This site on a bacterial TusA family sulfurtransferase poses a problem of mixed chemistry. Acidic and basic side chains lie among nonpolar ones on its strands and loops, so a binder must cover the greasy surface without leaving buried charges unpaired. The binder here is a 117-residue nanobody. All structures and binding effects are computational estimates that await experimental confirmation.

Target sequence: MSRKTERADLFGVKCPLNWAKAKVRLEELERGDILEVLINDPKGRRDIPRAAEAEGYSIVQIDEVAGGWCIAIEK

Starting nanobody: QVQLVESGGGLVQAGGSLRLSCAASGITDSDYAMAWYRQDPGKQRALVARINSEGILSYDDSVKGRFTISRDNAKNTVHLQMNSLKPEDTAVYYCNAYVLSNRAEYWGQGTQVTVSS

Co-folded model of the target and the binder:
């Protein structure tokens, strides 16, 4: 059984809406699945990992991409 | 093979307009974003405008109200309408495509925009 990776392009979406959108997508996933969110909001870069961990999700990786970041969140 | 082909750059006087175009070919996934970046000498490329596959837009603050990004999905083409140009808009502008499914990133060759006072 391979785990799934889903991706959400949230460039242009500012906090707190970017986390709200990510959370909706995470609720649709199965345990062990990964949601990769693409963001360019610096506040989201700082605050999304903390919000996700507070909700019981794990941060797998944060990569820099051109113009922003890709945050990988495990359900 | 993925190719991004830019056009529309050139020399224009301050207050003028240019329209940049970028045609993408070879991208087989429909879920990709397209963007324009600029590069100043000695600096990293900076995002100017971006449109994702759902039509969500992102602009650098310095160009809001002056530049408009638009996308023709049928032709896999993105445009940047550059109005009210200023000398500080002078730079090499690059087309970019980011494929969400596999995180692949593609760049065009760059097109020079020069705005004279």
């Amino acid at each position: 059984m391979s785990r799934k990776t889903e991706r959400a392009d949230l460039f242009g979406v500012k906090c707190p809406l970017n986390w709200a959108k990510a959370k909706v997508r995470l609720e649709e996933l199965e345990r062990g699945d990964i949601l990769e969110v693409l963001i360019n909001d610096p506040k989201g870069r700082r605050d999304i990992p903390r919000a996700a961990e507070a909700e019981g999700y794990s941060i797998v990786q944060i990569d820099e991409v051109a113009g922003g970041w890709c945050i990988a969140i495990e359900k | 093979q993925v190719q991004l082909v830019e056009s529309g750059g050139g020399l224009v006087q301050a207050g003028g307009s240019l329209r940049l175009s970028c045609a993408a070919s070879g991208i087989t996934d429909s879920d990709y974003a397209m963007a324009w970046y600029r590069q100043d000498p000695g600096k990293q490329r900076a995002l100017v405008a971006r449109i994702n596959s759902e039509g969500i837009l992102s602009y650098d603050d310095s160009v809001k109200g002056r530049f408009t990004i638009s996308r023709d999905n049928a032709k896999n083409t993105v445009h940047l309408q550059m109005n009210s140009l200023k000398p500080e808009d002078t730079a090499v502008y690059y087309c970019n495509a980011y494929v969400l499914s596999n995180r692949a990133e593609y760049w065009g060759q760059g097109t020079q925009v020069t705005v004279s006072s």

Residues are numbered sequentially along each chain, not by an antibody scheme. Initially, the nanobody's CDR2 meets target D9, F11, V13 and N40, and its CDR3 meets R7, D9, E36, L38 and D63. Framework L47 rests on target F11, and Y37 and W107 on A66. Each step mutates the parent sequence, meaning the best design so far. Mutated residues always belong to the nanobody, and the residues they touch to the target.

Step 1 is L100->M + S101->A. Both CDR3 residues hydrogen-bond to R7 through their backbones, and L100 also lies against R7 and D9. Compared with the parent sequence, predicted binding is about equivalent, so neither mutation is kept. Both backbone bonds survive and M100 reaches L38, but nanobody N52 loses its bond to the D9 backbone, perhaps offsetting the gain.

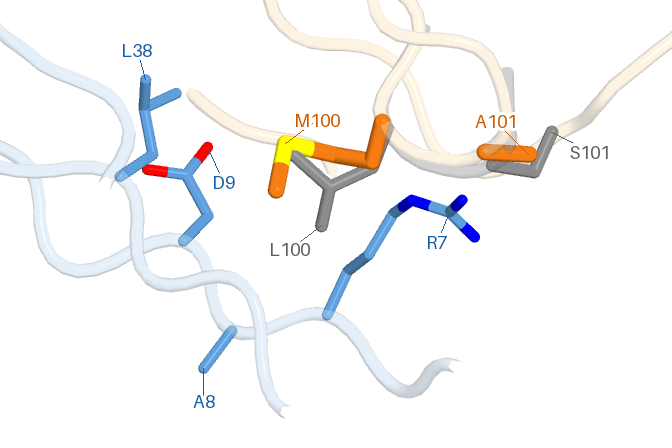
L100->M + S101->A near target R7, D9 and L38, with old side chains gray, new ones orange and target residues blue. These views use one predicted model apiece and draw its polar contacts as dashes; only those that persist from model to model count as bonds in the text.

Step 2, Y98->V + L100->A, replaces the CDR3 tyrosine covering L38 and the leucine over R7 and D9. Its predicted effect is to weaken binding. No reliable pose emerges, but both replacements are shorter and may leave this surface uncovered.

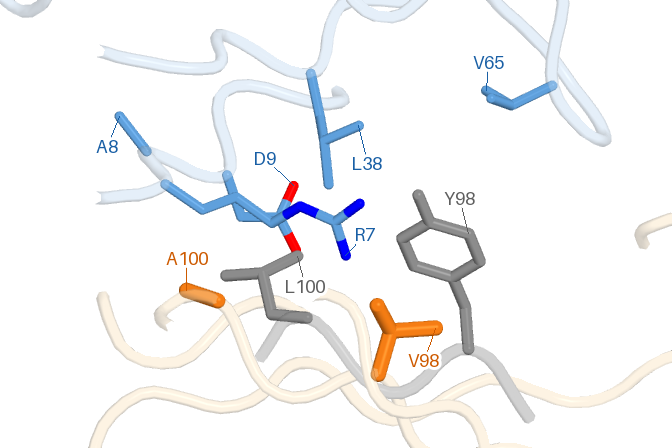
Y98->V + L100->A with target R7, D9, L38 and V65.

Step 3, L100->S + S101->L, exchanges the two residues bonded to R7. Afterwards, the nanobody is expected to bind more weakly. Its placement is uncertain; a leucine moved one position along probably cannot restore the packing on R7 and D9.

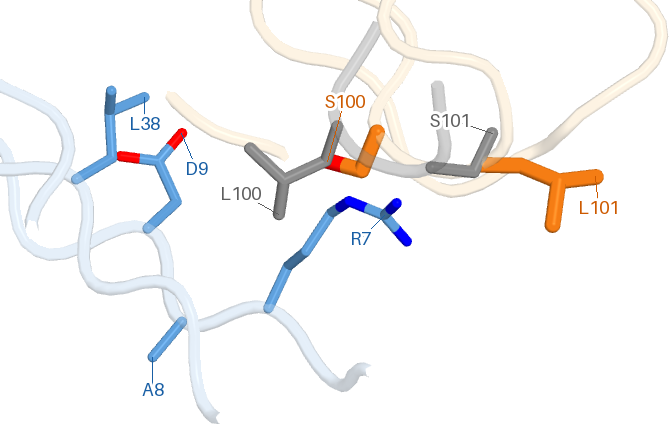
L100->S + S101->L beside target R7, D9 and L38.

Step 4 is S101->N + R103->K, where S101 bonds to R7 and R103, also in CDR3, forms salt bridges with E36 and D63. Grafting these onto the parent sequence improves its modelled grip, and both are carried forward. N101 keeps the backbone bond. K103 retains the E36 bridge, but loses D63 and sits near the like-charged R7, so the contacts do not explain the gain.

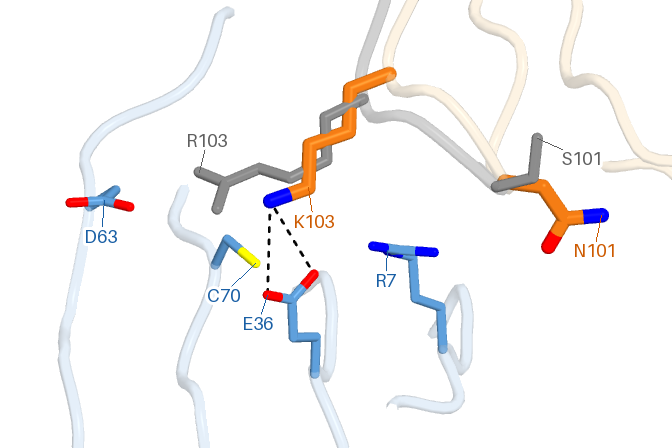
S101->N + R103->K with target R7, E36 and D63.

Step 5, N52->R + Y98->F, alters the CDR2 asparagine that touches D9 and bonds to its backbone, along with the tyrosine on L38. The variant's predicted binding is judged far worse. No pose is dependable. Arginine could in principle pair with D9, but may be too long to stand in for asparagine; the lost tyrosine hydroxyl could also matter.

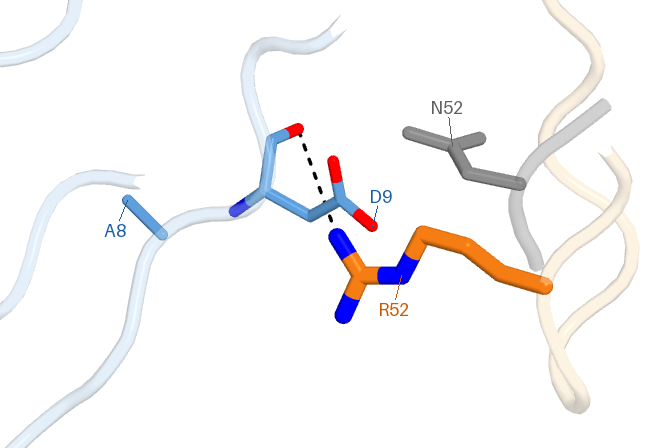
N52->R beside target A8 and D9.

Step 6 is Y98->N + L100->R. In the current parent sequence both residues contact L38, and L100 also covers R7 and D9. The computed effect is a sharp weakening of binding. The geometry is unresolved, though polar groups would suit L38 poorly and R100 might repel R7.

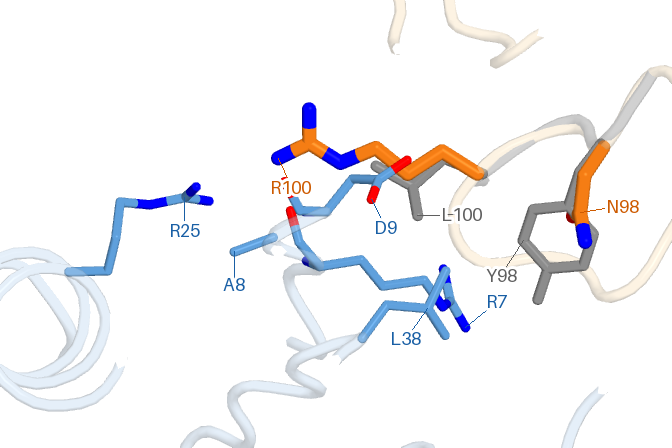
Y98->N + L100->R laid onto the earlier design's pose, near target R7, D9 and L38.

Step 7, Y98->M + E105->W, changes the residue on L38 and a CDR3 glutamate that only grazes A66. Following these mutations, the nanobody is predicted to bind far more strongly, and both join the parent sequence. M98 maintains contact with L38, while W105 lies across V65 and A66. A broad indole plausibly suits this nonpolar patch better than a carboxylate, although the mutations' separate shares are unknown.

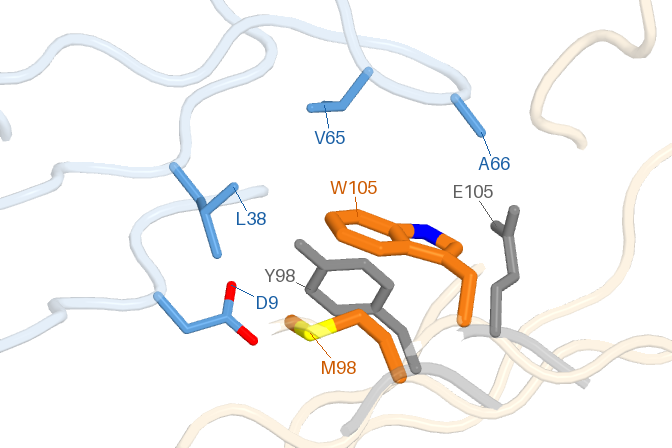
Y98->M + E105->W with target L38, V65 and A66.

Step 8 is S58->H + N101->L. CDR2 S58 now hydrogen-bonds to the G12 backbone, and N101 to R7. Introducing the pair greatly loosens the modelled grip. L101 preserves the backbone bond, and H58 touches G12 and bonds to N40, but nanobody I56 comes away from G12 and V13. The bulkier histidine may push CDR2 off this target loop.

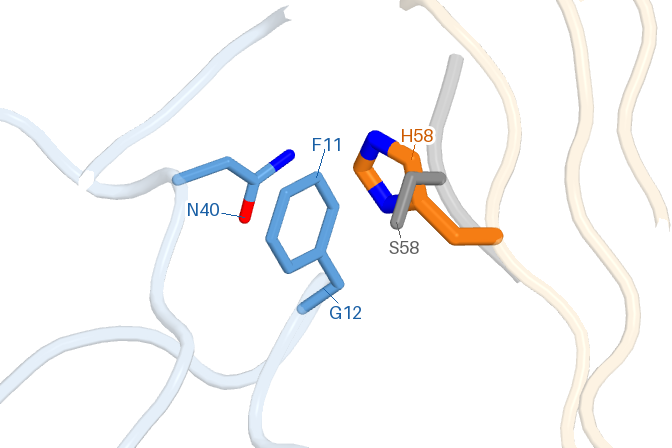
S58->H among target F11, G12 and N40.

Step 9, I56->S + N101->W, replaces the CDR2 isoleucine resting on G12 and V13 and the asparagine bonded to R7. Against the parent sequence, computed binding is far worse. The complex cannot be placed reliably. Serine probably offers V13 too little nonpolar surface, and tryptophan may crowd CDR3.

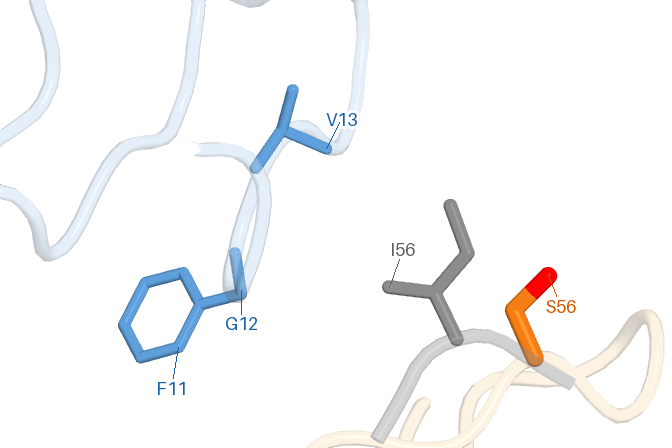
I56->S beside target F11, G12 and V13.

Step 10 is N52->T + I56->E, at the CDR2 contacts with D9 and with G12 and V13. The pair is expected to weaken binding greatly. With no trustworthy pose, a possible explanation is that threonine falls short of the D9 backbone while glutamate puts charge against V13.

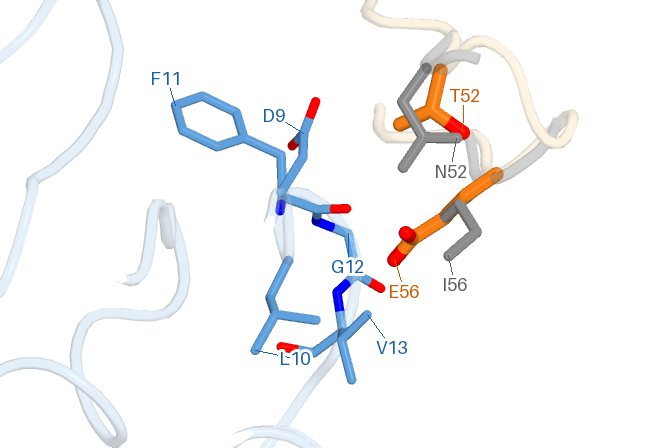
N52->T + I56->E laid onto the earlier design's pose, near target D9, G12 and V13.

Step 11, D31->N + S58->A, combines a CDR1 residue that has no stable target contact with the serine bonded to G12. With these mutations, predicted binding is stronger, and both are retained. N31 still makes no steady contact. A58 gives up the hydrogen bond and settles against F11, while nanobody I56 leaves G12 but stays on V13. A methyl group may fit well beside the aromatic ring, though removing the charge at 31 could contribute.

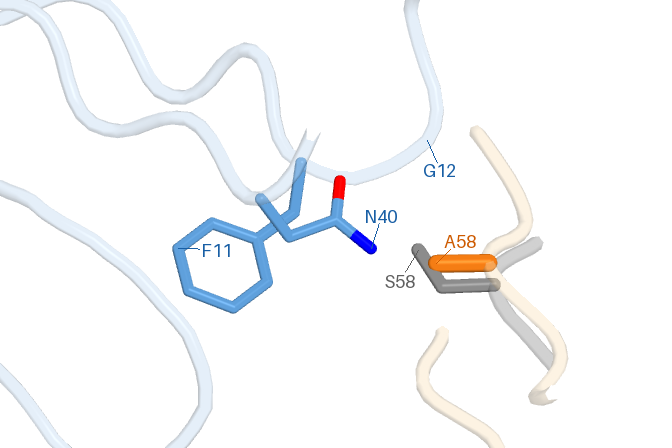
S58->A with target F11, G12 and N40.

Step 12 is N101->R + W105->E, affecting the backbone link to R7 and the tryptophan over V65 and A66. Grafting them onto the parent sequence loosens its predicted hold. R101 keeps the backbone bond, but the restored E105 merely brushes A66, and nanobody M98 loses L38. This suggests that W105 both covers its own patch and steadies nearby packing, although R101 may share the cost.

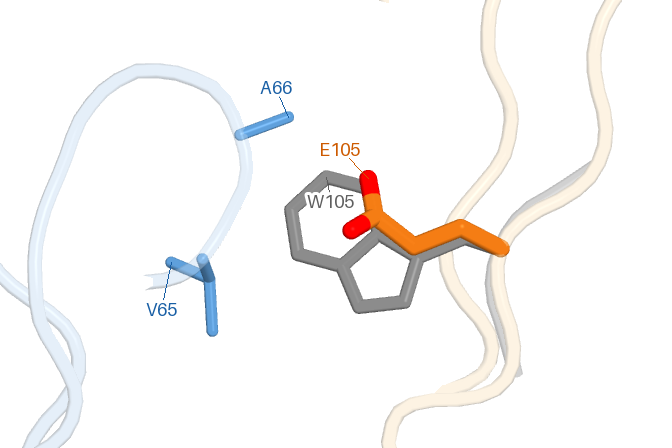
W105->E beside target V65 and A66.

Step 13, L57->E + L100->F, changes a CDR2 leucine at the fringe of F11 and G12 and the leucine on R7 and D9. The variant's modelled binding is judged far worse. No convincing pose results. A rigid ring may fit badly at 100, and the added charge may disturb CDR2.

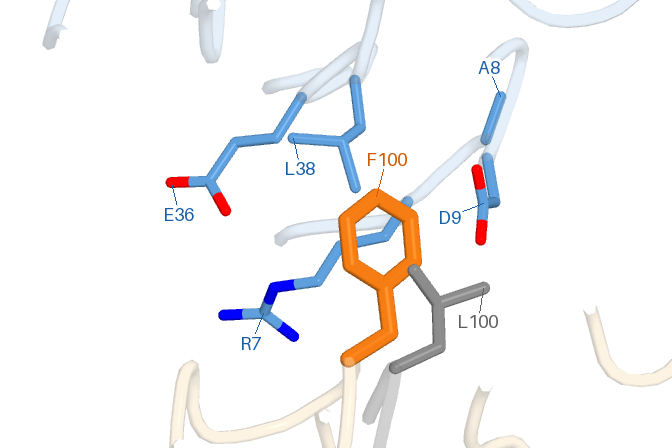
L100->F with target R7, D9, E36 and L38.

Step 14 is A58->V + L100->E, at the contacts with F11 and with R7 and D9. The predicted result is a large loss of binding strength. The pose is undetermined, but branched valine may crowd F11, and a carboxylate at 100 would approach the acidic D9.

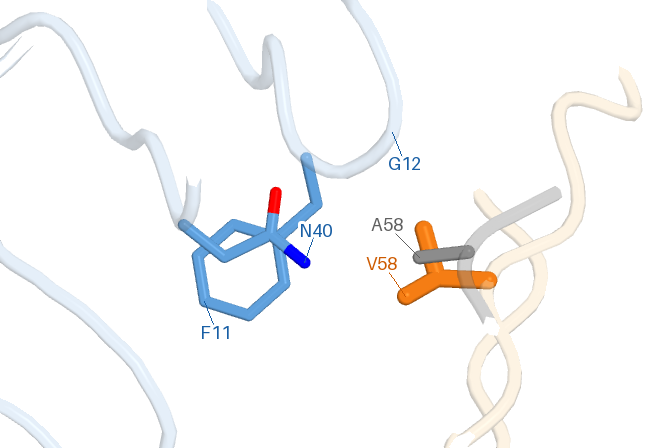
A58->V among target F11, G12 and N40.

Step 15, I56->V + A58->G, trims a carbon each from the side chains touching V13 and F11. After this change, the nanobody is computed to bind far more weakly. It has no well-defined position on the target. Both mutations remove nonpolar surface, and glycine may also make CDR2 more flexible.

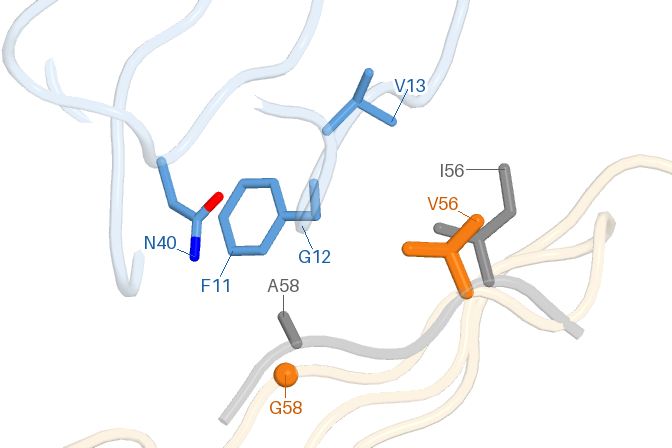
I56->V + A58->G with target F11, G12 and V13.

Step 16 is R50->L + L100->F. CDR2 R50 forms a salt bridge with D9 and leans on F11, while L100 covers R7 and D9. Adding the pair markedly loosens the expected grip, and no reliable complex emerges. Leucine cannot replace the salt bridge, but F100 also appears in step 13, so the loss cannot be assigned to position 50 alone.

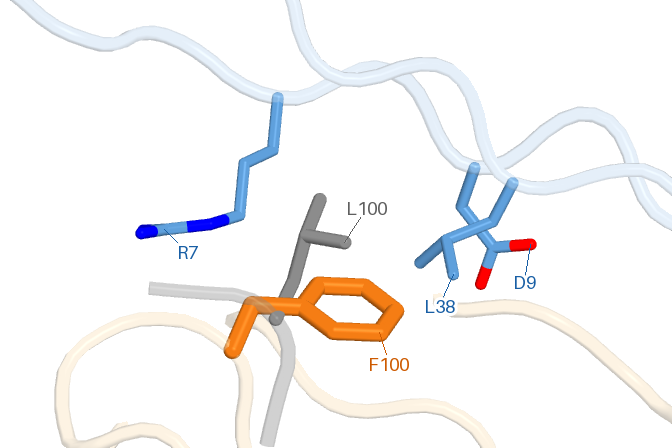
L100->F laid onto the earlier design's pose, near target R7, D9 and L38.

Step 17, M98->K + L100->N, replaces the nonpolar residues on L38 and on R7 and D9. Relative to the parent sequence, predicted binding is far worse. The arrangement is again uncertain, but burying a charge and an amide here would probably be costly.

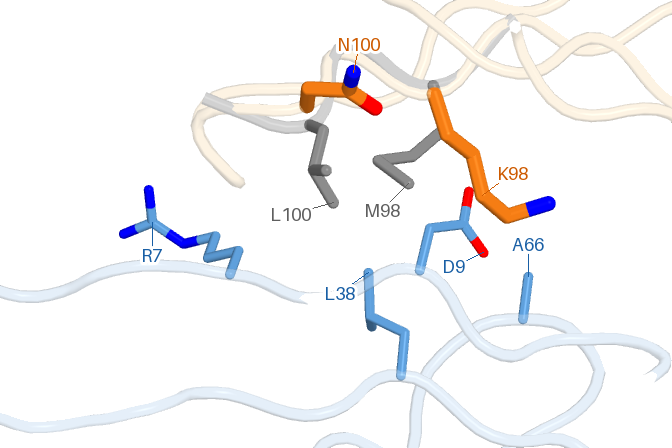
M98->K + L100->N laid onto the earlier design's pose, near target R7, D9 and L38.

The best design is that of step 11, carrying D31->N + S58->A + Y98->M + S101->N + R103->K + E105->W. It is predicted to bind far better than the starting nanobody, with moderate confidence in the modelled interface.

Final nanobody: QVQLVESGGGLVQAGGSLRLSCAASGITDSNYAMAWYRQDPGKQRALVARINSEGILAYDDSVKGRFTISRDNAKNTVHLQMNSLKPEDTAVYYCNAMVLNNKAWYWGQGTQVTVSS

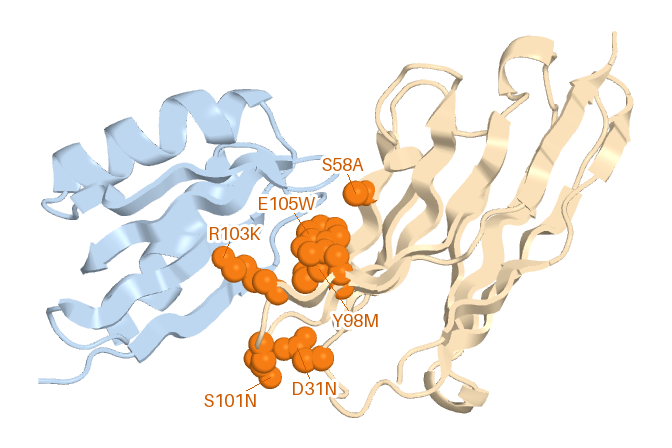
The whole final complex, with the target pale blue, the nanobody pale orange and side chains that differ from the start as orange spheres.

Because mutations come in pairs, preferences at single positions remain inferences. The predictions favor nonpolar cover for the target's nonpolar surface: tryptophan at nanobody position 105 over V65 and A66, methionine at 98 on L38, isoleucine at 56 on V13, and alanine at 58 against F11. Position 100, over R7 and D9, appears to need leucine or the similarly sized methionine. The favored polar contacts are R50 and N52 with target D9, K103 with E36, and the backbone at 101 with R7, where asparagine is the retained side chain. Framework Y37, L47 and W107 complete the packing on A66 and F11.

The predictions argue against small, charged or aromatic replacements at 100, polar or charged ones at 98, shortening 56, replacing N52, and either enlarging or removing the methyl group at 58. Like charges remain close in the final model, nanobody K103 to target R7 and nanobody K64 to target K14, and whether relieving them would help is unknown.